# An antibody Fv against a Klebsiella dehydrogenase

Our target is a *Klebsiella pneumoniae* protein related to the short-chain alcohol dehydrogenases.

Here is its sequence: MTGVDILVNNAGIYGPQDFYATDDATWDNYWQTNVMSGVRLSRGLLPAMVSKGWGRVVFISSESARNIPADMIHYGVTKTAQLSLARGLAKYVAGSGVTVNSVLPGPTISDALPKC

And here is our starting antibody, numbered sequentially along each chain: VH: EVQLQESGPSLVKPSQTLSLTCSVTGDSDTGSSSSWIRKFPGNKLEYMGYIVDPRNTYYHPSLKSRISITRDTSKNQYYLQLNSVTTEDTATYYCARRTMKYWGQGTSVTVSS VL: DIVLTQSPATLSVTPGDSVSLSCRASQSVKKKLHWYQQKSHESPRLLIKYTTQSLSGIPSRFSGSGSGTDFTLSINSVETEDFGMYFCQQLDKEPWTFGGGTKLEIK

Modelled complex:
């Protein structure tokens, strides 16, 4: 994992499911896939970026992070968590030459994503 | 208060593309599922697919090679495109929101020469 | 694909009768089973979601039960506005398949 200059956290699962039908195992699976994947990669890769003095970390969230879809609450919660994670990490690495940002894609998602 | 209305042609020739629009009013939940369902002659219902925020889709495997579901949130509209239609695509087409909680009126589409 | 078999295909009743409509799945769908009503020239209306959960505005005479592969929609004291088609749908595994329907008609 050494030598990475740009990290794009874009792993995720989605799917409509009623709140009362969403069991704890599903909540855990969404958390592990959508949130913890970015936590683990950032924890593994940020130190080298900071030491180098340059890096870009981007979390691919969604408009669902702000306008939570009523039939995908479990998904929306994980997308909001990604915004919080990005903000916390941005503060943590401020001044190092490394930036951490979120992108909330709309209908033209390819225009919103950095190429890596 | 959520209202859905399908619009588009009622007659399409074989091999053409069927294009339908679902117009939505009264729903601020733009990220929830937008689905298309069709009802064939003989009362058989088929779930065709959905789009959810941001642009994540699911399509029925039998349609996957020729279906596209898209949306334009600025117009509060969702779209179905079904390519290369045959007479077997003759059906009433429904749009539905929030995992079929809200349904449109349906629009009858006939595929014939 | 999960096949849903609805029985009976047609149910002829007098208003005031209580009835049960069956939906059987080819494999477990847990409780992820919806019931719809469709009257002539209308769109489907969601009556019961996730086996037992009534939607707002649905008359209390409609109720759902079951789990796994065996599901029932019950209508206590059928009213004249209840005649029409009833469909079940599973939402456990994509594609989300529908049953073939039960027609509720006046005797």
């Amino acid at each position: 994992m050494t030598g990475v200059d740009i990290l794009v956290n874009n792993a995720g699962i989605y799917g409509p499911q009623d709140f009362y039908a969403t069991d704890d195992a599903t909540w855990d699976n969404y958390w592990q896939t959508n949130v913890m994947s970015g936590v683990r990669l950032s924890r593994g890769l940020l130190p080298a970026m900071v030491s180098k003095g340059w890096g870009r970390v981007v979390f691919i969230s969604s408009e669902s992070a702000r306008n939570i879809p009523a039939d995908m609450i479990h998904y929306g919660v994980t997308k909001t968590a990604q915004l919080s994670l990005a903000r916390g990490l941005a503060k943590y690495v401020a001044g190092s030459g490394v930036t951490v940002n979120s992108v909330l894609p709309g209908p033209t998602i390819s225009d919103a994503l950095p190429k890596c | 208060e959520v209202q859905l209305q399908e619009s588009g042609p009622s007659l399409v020739k074989p091999s053409q593309t069927l294009s339908l629009t679902c117009s939505v009013t009264g729903d601020s939940d733009t990220g929830s599922s937008s689905s298309w369902i069709r009802k064939f002659p003989g009362n058989k219902l088929e779930y065709m697919g959905y789009i959810v925020d941001p642009r994540n889709t699911y399509y029925h495997p039998s349609l996957k090679s020729r279906i596209s579901i898209t949306r334009d949130t600025s117009k509060n509209q969702y779209y179905l495109q079904l390519n290369s239609v045959t007479t077997e695509d003759t059906a009433t087409y429904y749009c539905a929101r929030r995992t079929m909680k809200y349904w449109g009126q349906g629009t009858s589409v006939t595929v014939s020469s | 694909d999960i096949v849903l078999t609805q029985s009976p295909a047609t149910l002829s009743v007098t208003p005031g009768d209580s009835v049960s409509l069956s939906c059987r799945a080819s494999q477990s769908v847990k409780k992820k089973l919806h019931w719809y009503q469709q009257k002539s020239h209308e769109s489907p209306r969601l009556l019961i979601k996730y086996t037992t959960q009534s939607l707002s505005g649905i008359p209390s005479r409609f109720s759902g039960s079951g789990s796994g592969t065996d599901f029932t929609l019950s209508i206590n004291s059928v009213e004249t506005e209840d005649f029409g088609m009833y469909f079940c749908q599973q939402l456990d595994k994509e594609p989300w398949t529908f049953g073939g329907g039960t027609k509720l008609e006046i005797k």

Every structure and every change in binding we discuss is computed by a model, not measured.

## The heavy-chain H1 and H2 loops

We begin with heavy-chain D29M, and computed binding goes down. The aspartate rests against target P69 and hydrogen-bonds to the backbone of A70, while methionine finds no lasting partner. The binder shifts, and although new contacts form elsewhere, heavy-chain S32 loses its bonds to target A70 and D71. So the starting design remains the template, our name for the best design so far.

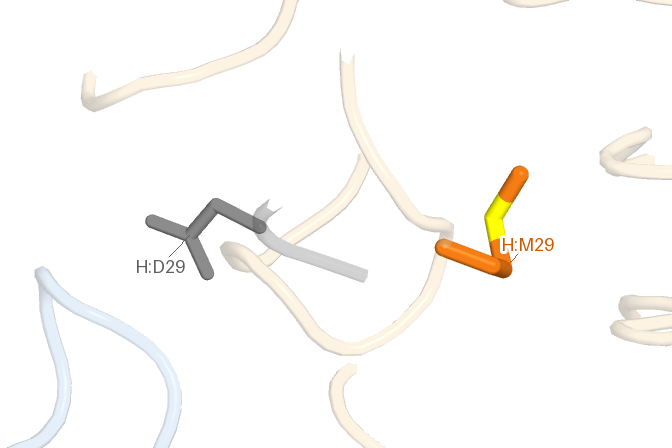
Heavy-chain D29M, with the old binder laid onto the new pose, has the old side chain in gray and the new in orange; target residues, blue in close-ups, are too distant to appear here. In every panel, a dashed line is a polar contact in that particular model; the text follows the consensus of the predictions, so the two can differ.

Next comes heavy-chain D53E/R55T with light-chain Q53F, and computed binding is about level. Heavy-chain E53 still bonds to target S62 and S64 and also reaches Y75, but T55 gives up the arginine's contacts with target P107, T108 and I109. Light-chain F53 lies against target Y20, as the glutamine does. Gains and losses may cancel, and we keep the template.

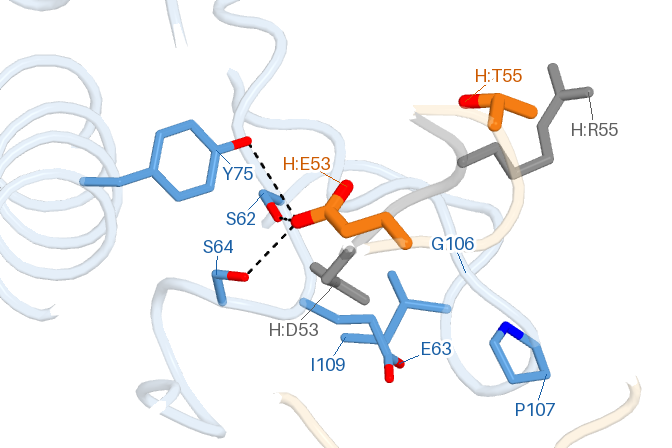
Heavy-chain D53E/R55T appears with target S62, S64, Y75, P107 and I109.

Heavy-chain S28I/Y50E/R55K brings a large predicted loss. In the template, these positions meet target N67, P16 and the P107 stretch, respectively. The variant cannot be placed reliably, so we can only guess why. One candidate is the charged glutamate replacing a ring against nonpolar target P16.

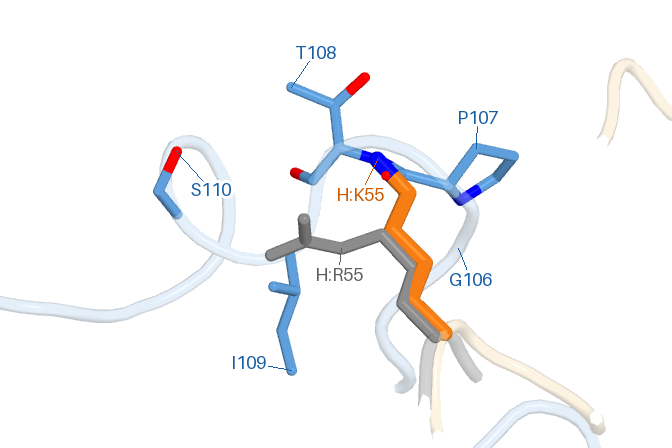
Heavy-chain R55K is laid onto the earlier pose, beside target G106 through S110.

## Around target P16 and A70

Now take heavy-chain S32F with light-chain Y50T/W96E. The modelled interaction gets much weaker, and the pose is uncertain. Phenylalanine lacks the hydroxyl of the serine, which bonds to target A70 and D71. The light chain also loses two rings, one against target D18 and A21, the other against P16. Any of these could matter.

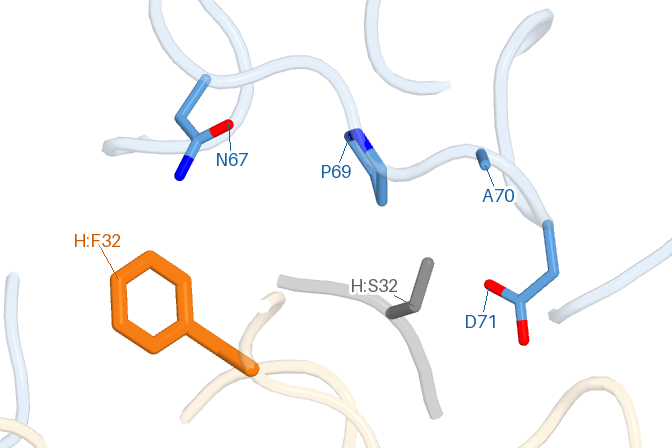
Heavy-chain S32F is overlaid on the earlier pose, near target N67, P69, A70 and D71.

With heavy-chain Y50F/V52A/P54G, computed binding goes down sharply. The original residues cover target P16, M72 and P105, and the variant has no dependable placement. Trimming the valine and trading rigid proline for glycine plausibly leaves CDR-H2 looser, with less surface to offer.

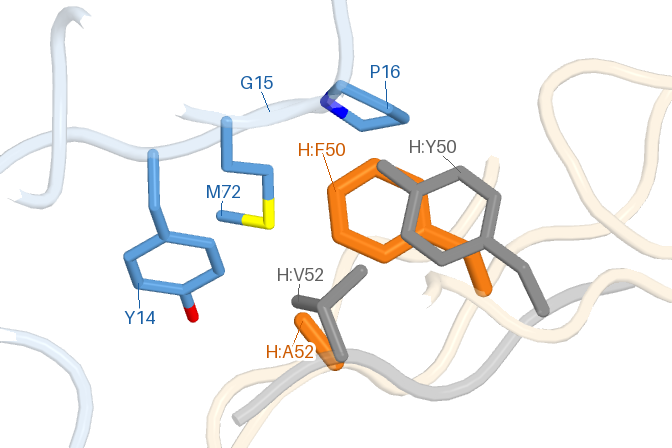
Heavy-chain Y50F/V52A is shown with target Y14, G15, P16 and M72.

Our next step is heavy-chain D29E, and the modelled interaction gets weaker. The charge is the same and the side chain one carbon longer, but the pose is too doubtful to read. Since methionine also loses ground here, the site by target P69 and A70 may prefer aspartate's short reach.

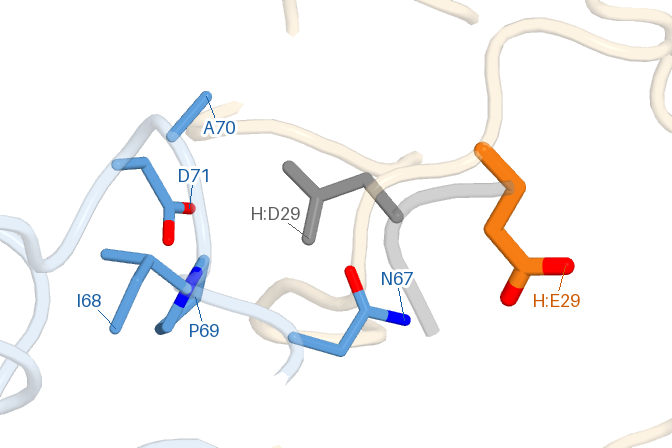
Heavy-chain D29E is laid onto the earlier pose, alongside target N67 through D71.

We combine heavy-chain Y50M/V52Y with light-chain K32Y, and the modelled interface deteriorates badly. In the template, both heavy-chain residues lie against target P16, with V52 also meeting M72, while the light-chain lysine only grazes target Q17 and A21. Tyrosine may be too bulky for the valine's place, though we have no trustworthy pose to check.

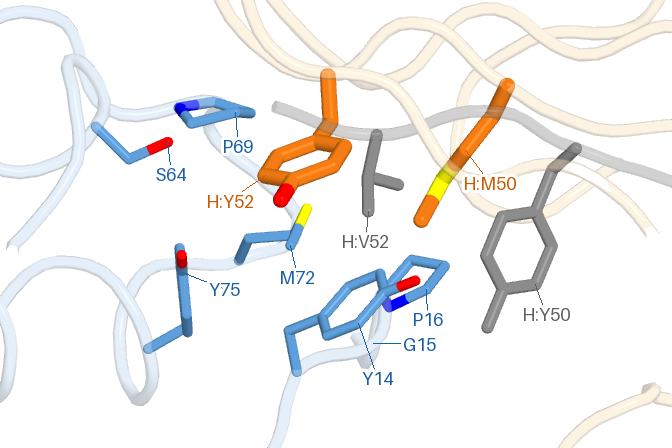
Heavy-chain Y50M/V52Y is drawn among target Y14, P16, M72 and Y75.

## CDR-H2 and its neighbours

Heavy-chain G31N/P54M/N56K gives a predicted gain. Where glycine hardly reaches the target, N31 fits against target N67 and P69 and bonds to the N67 backbone. M54 meets target G106 and P107 in place of P105, and K56 keeps target Y14 while adding Y75. Heavy-chain D53 now engages Y75 too. The larger side chains probably fill spare room, though we cannot credit any one swap. All three enter the template.

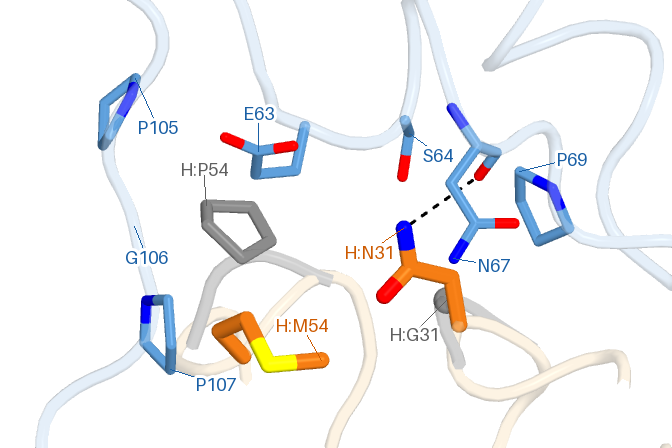
Heavy-chain G31N/P54M appears with target N67, P69 and P105 through P107.

On that template we make heavy-chain R55I, and computed binding goes down. The arginine now only brushes target D111, and isoleucine holds no stable contact. The contacts explain little here; perhaps a greasy side chain is poorly suited to a spot without a partner.

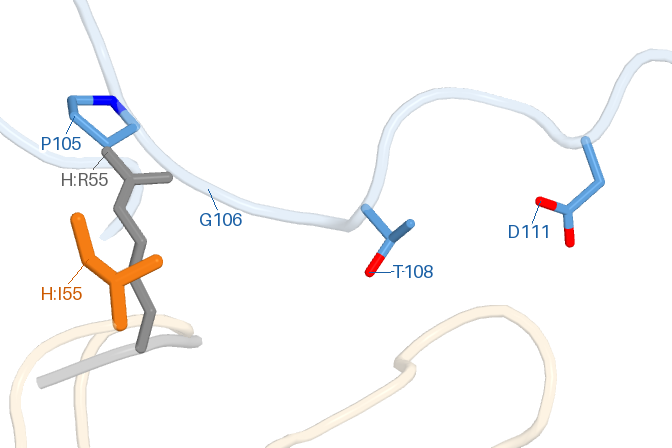
Heavy-chain R55I is seen with target P105, G106, T108 and D111.

Heavy-chain N31G/M54I/R55S leaves the modelled interaction essentially unchanged. Position 31 loses its bond to target N67, I54 keeps only target G106, and S55 has no regular partner. Meanwhile, the backbone of heavy-chain S28 picks up target N67, which may compensate. The asparagine seems dispensable in this combination, but the template stays as it is.

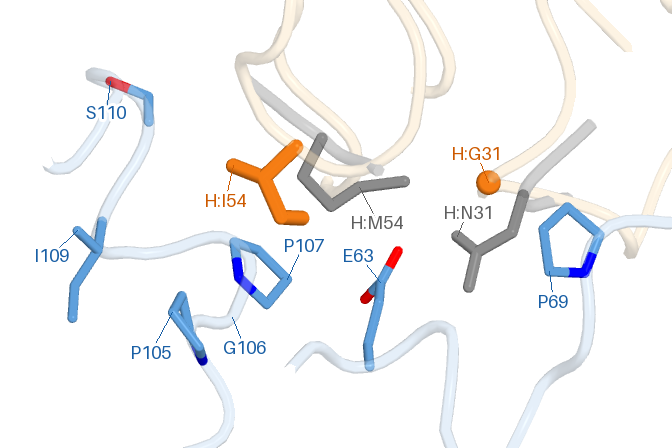
Heavy-chain N31G/M54I is shown near target E63, P69, G106 and P107.

For heavy-chain D29N/S33P/D53G, we get a large predicted loss. There is no reliable pose, so look at what is removed. S33 bonds to target D71 through both backbone and side chain, and proline has neither an amide hydrogen nor a hydroxyl. Glycine likewise cannot replace the aspartate's bonds to target S62, S64 and Y75. Two polar anchors probably suffer together.

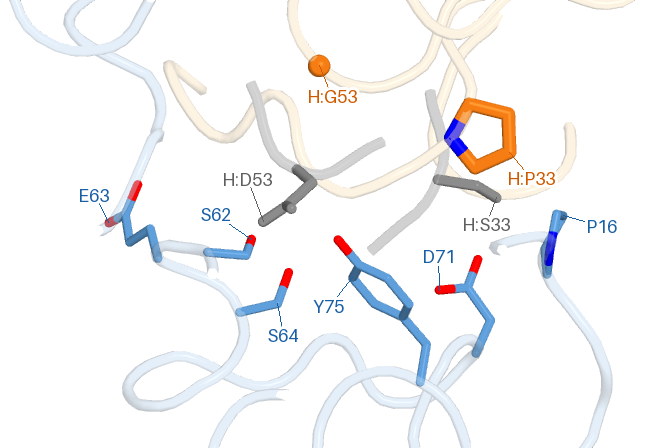
Heavy-chain S33P/D53G is drawn with target P16, S62, S64, D71 and Y75.

Then comes heavy-chain T30Y/Y50E/K56G, and the modelled interaction gets far weaker. Y30 leans on target E63 and N67 but lacks the threonine's hydrogen bond. E50 keeps target P16 and loses Y14, which G56 scarcely reaches. Light-chain W96 also comes away from target P16. Thinner packing around these two target rings is a likely contributor.

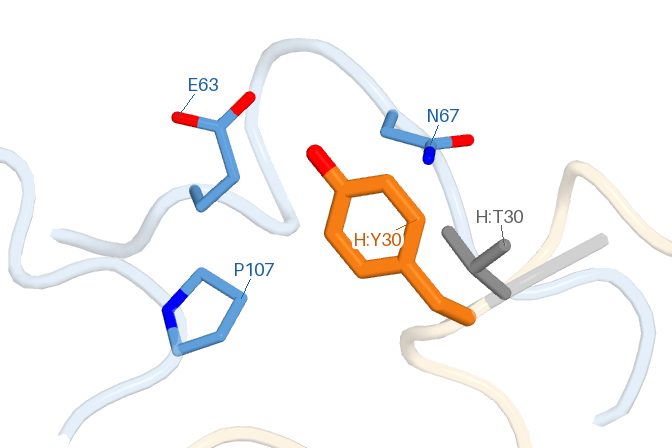
Heavy-chain T30Y appears beside target E63, N67 and P107.

## The light-chain loops and CDR-H2

With light-chain Y50H, the modelled interface improves. The tyrosine contacts target D18 and A21 and bonds to the D18 backbone. Histidine bonds to the backbone of target Y20 instead, nestling against Y20 and A21. Light-chain K49 now presses on target D18, and heavy-chain S28 regains its bond to target N67. The smaller polar ring seems to fit this edge better, and we carry it forward.

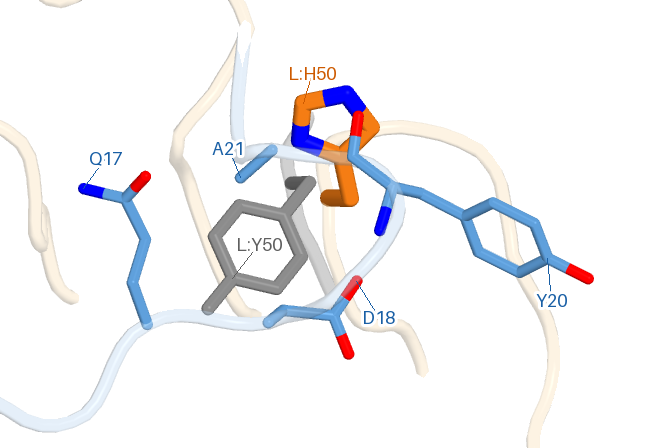
Light-chain Y50H is shown with target Q17, D18, Y20 and A21.

Heavy-chain R55N/K56H with light-chain E94N sends computed binding a long way down. N55 gains bonds to target P107 and D111, H56 retains target Y14, and light-chain position 94 has no consistent partner either way. But heavy-chain S28, D29 and N31 lose their existing bonds to target N67 and A70. That disturbance may outweigh the additions, even with a new backbone bond from N31 to target A70.

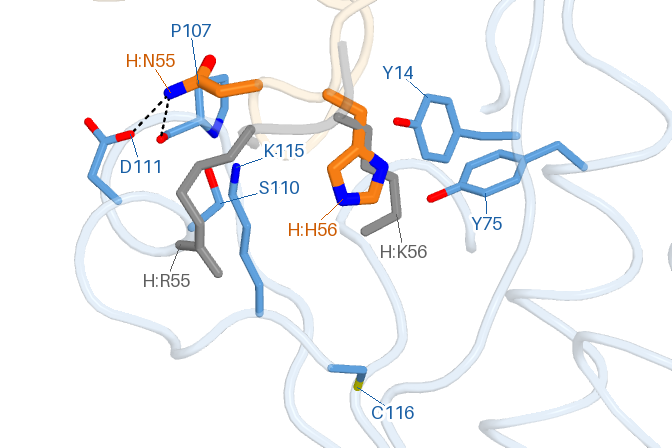
Heavy-chain R55N/K56H is seen with target Y14, Y75, P107 and D111.

## The heavy-chain H3 loop

We turn to heavy-chain R55T/R98K/T99L, and computed binding goes up. Position 55 has no lasting contact before or after, and position 98 stays at the fringe of target D71. Leucine gives up the threonine's side-chain bond to D71, keeps the backbone bond, and settles against target P16, Q17, D18 and D71. That packing is a plausible explanation, although this step does not isolate it. All three swaps join the template.

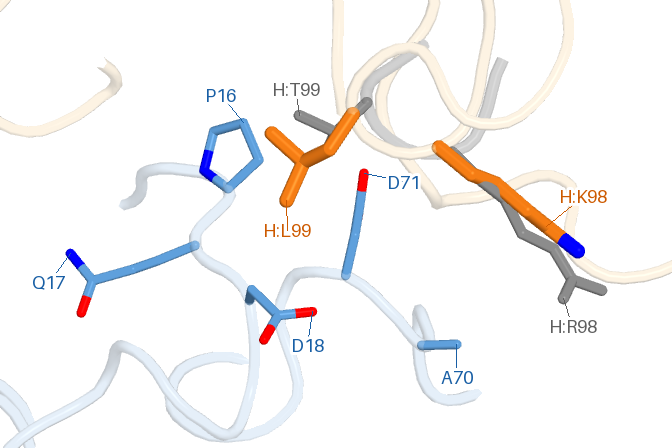
Heavy-chain R98K/T99L appears with target P16, Q17, D18, A70 and D71.

Now heavy-chain L99K, and the modelled interface deteriorates markedly. Lysine keeps the backbone bond to target D71 and adds a bond to the P16 backbone, but no longer lies against D18. Despite the nearby aspartates, it forms no salt bridge. Presumably, tucking a charge in here costs more than the new bond repays.

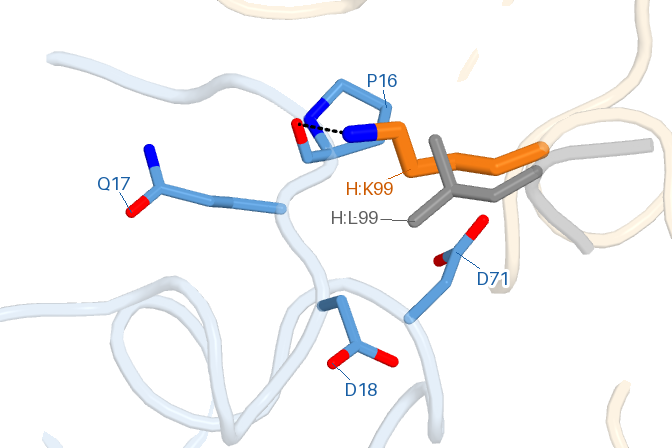
Heavy-chain L99K is drawn with target P16, Q17, D18 and D71.

## The whole interface

The best design overall carries heavy-chain G31N/P54M/R55T/N56K/R98K/T99L and light-chain Y50H. It shows a large predicted gain over the start, and its interface is modelled with confidence.

Here is its sequence: VH: EVQLQESGPSLVKPSQTLSLTCSVTGDSDTNSSSSWIRKFPGNKLEYMGYIVDMTKTYYHPSLKSRISITRDTSKNQYYLQLNSVTTEDTATYYCARKLMKYWGQGTSVTVSS VL: DIVLTQSPATLSVTPGDSVSLSCRASQSVKKKLHWYQQKSHESPRLLIKHTTQSLSGIPSRFSGSGSGTDFTLSINSVETEDFGMYFCQQLDKEPWTFGGGTKLEIK

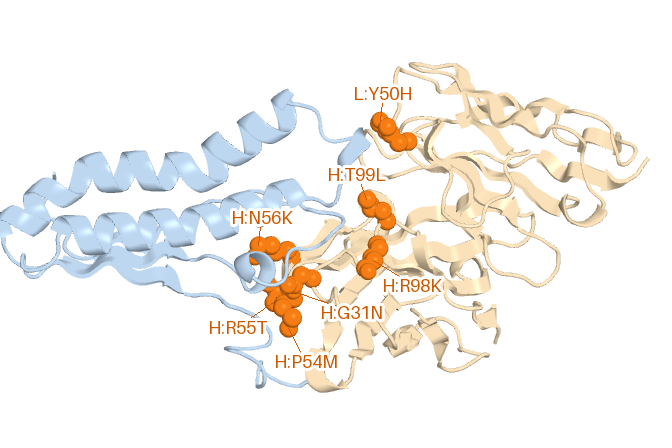
The final complex has the target in pale blue and the binder in pale orange, with side chains that differ from the start as orange spheres.

So what does this target want? Around target Y14 and P16, the predictions favor aromatic and aliphatic surface: heavy-chain Y50, V52 and L99, plus the long side chain of K56. At target N67 through D71, they favor short polar residues, namely heavy-chain D29, T30, S32 and S33. Target S62, S64 and Y75 take a carboxylate at heavy-chain 53, with nonpolar M54 alongside on target G106 and P107. On the light chain, K49 pairs with target D18, and histidine is preferred to tyrosine at position 50.

The predictions argue against lengthening heavy-chain D29, or placing isoleucine at heavy-chain 55 or lysine at 99. They also disfavor combinations that strip away the rings around target P16 or the serines facing D71, although those swaps are never tested alone. And they favor a new hydrogen bond only when the rest of the interface accommodates it.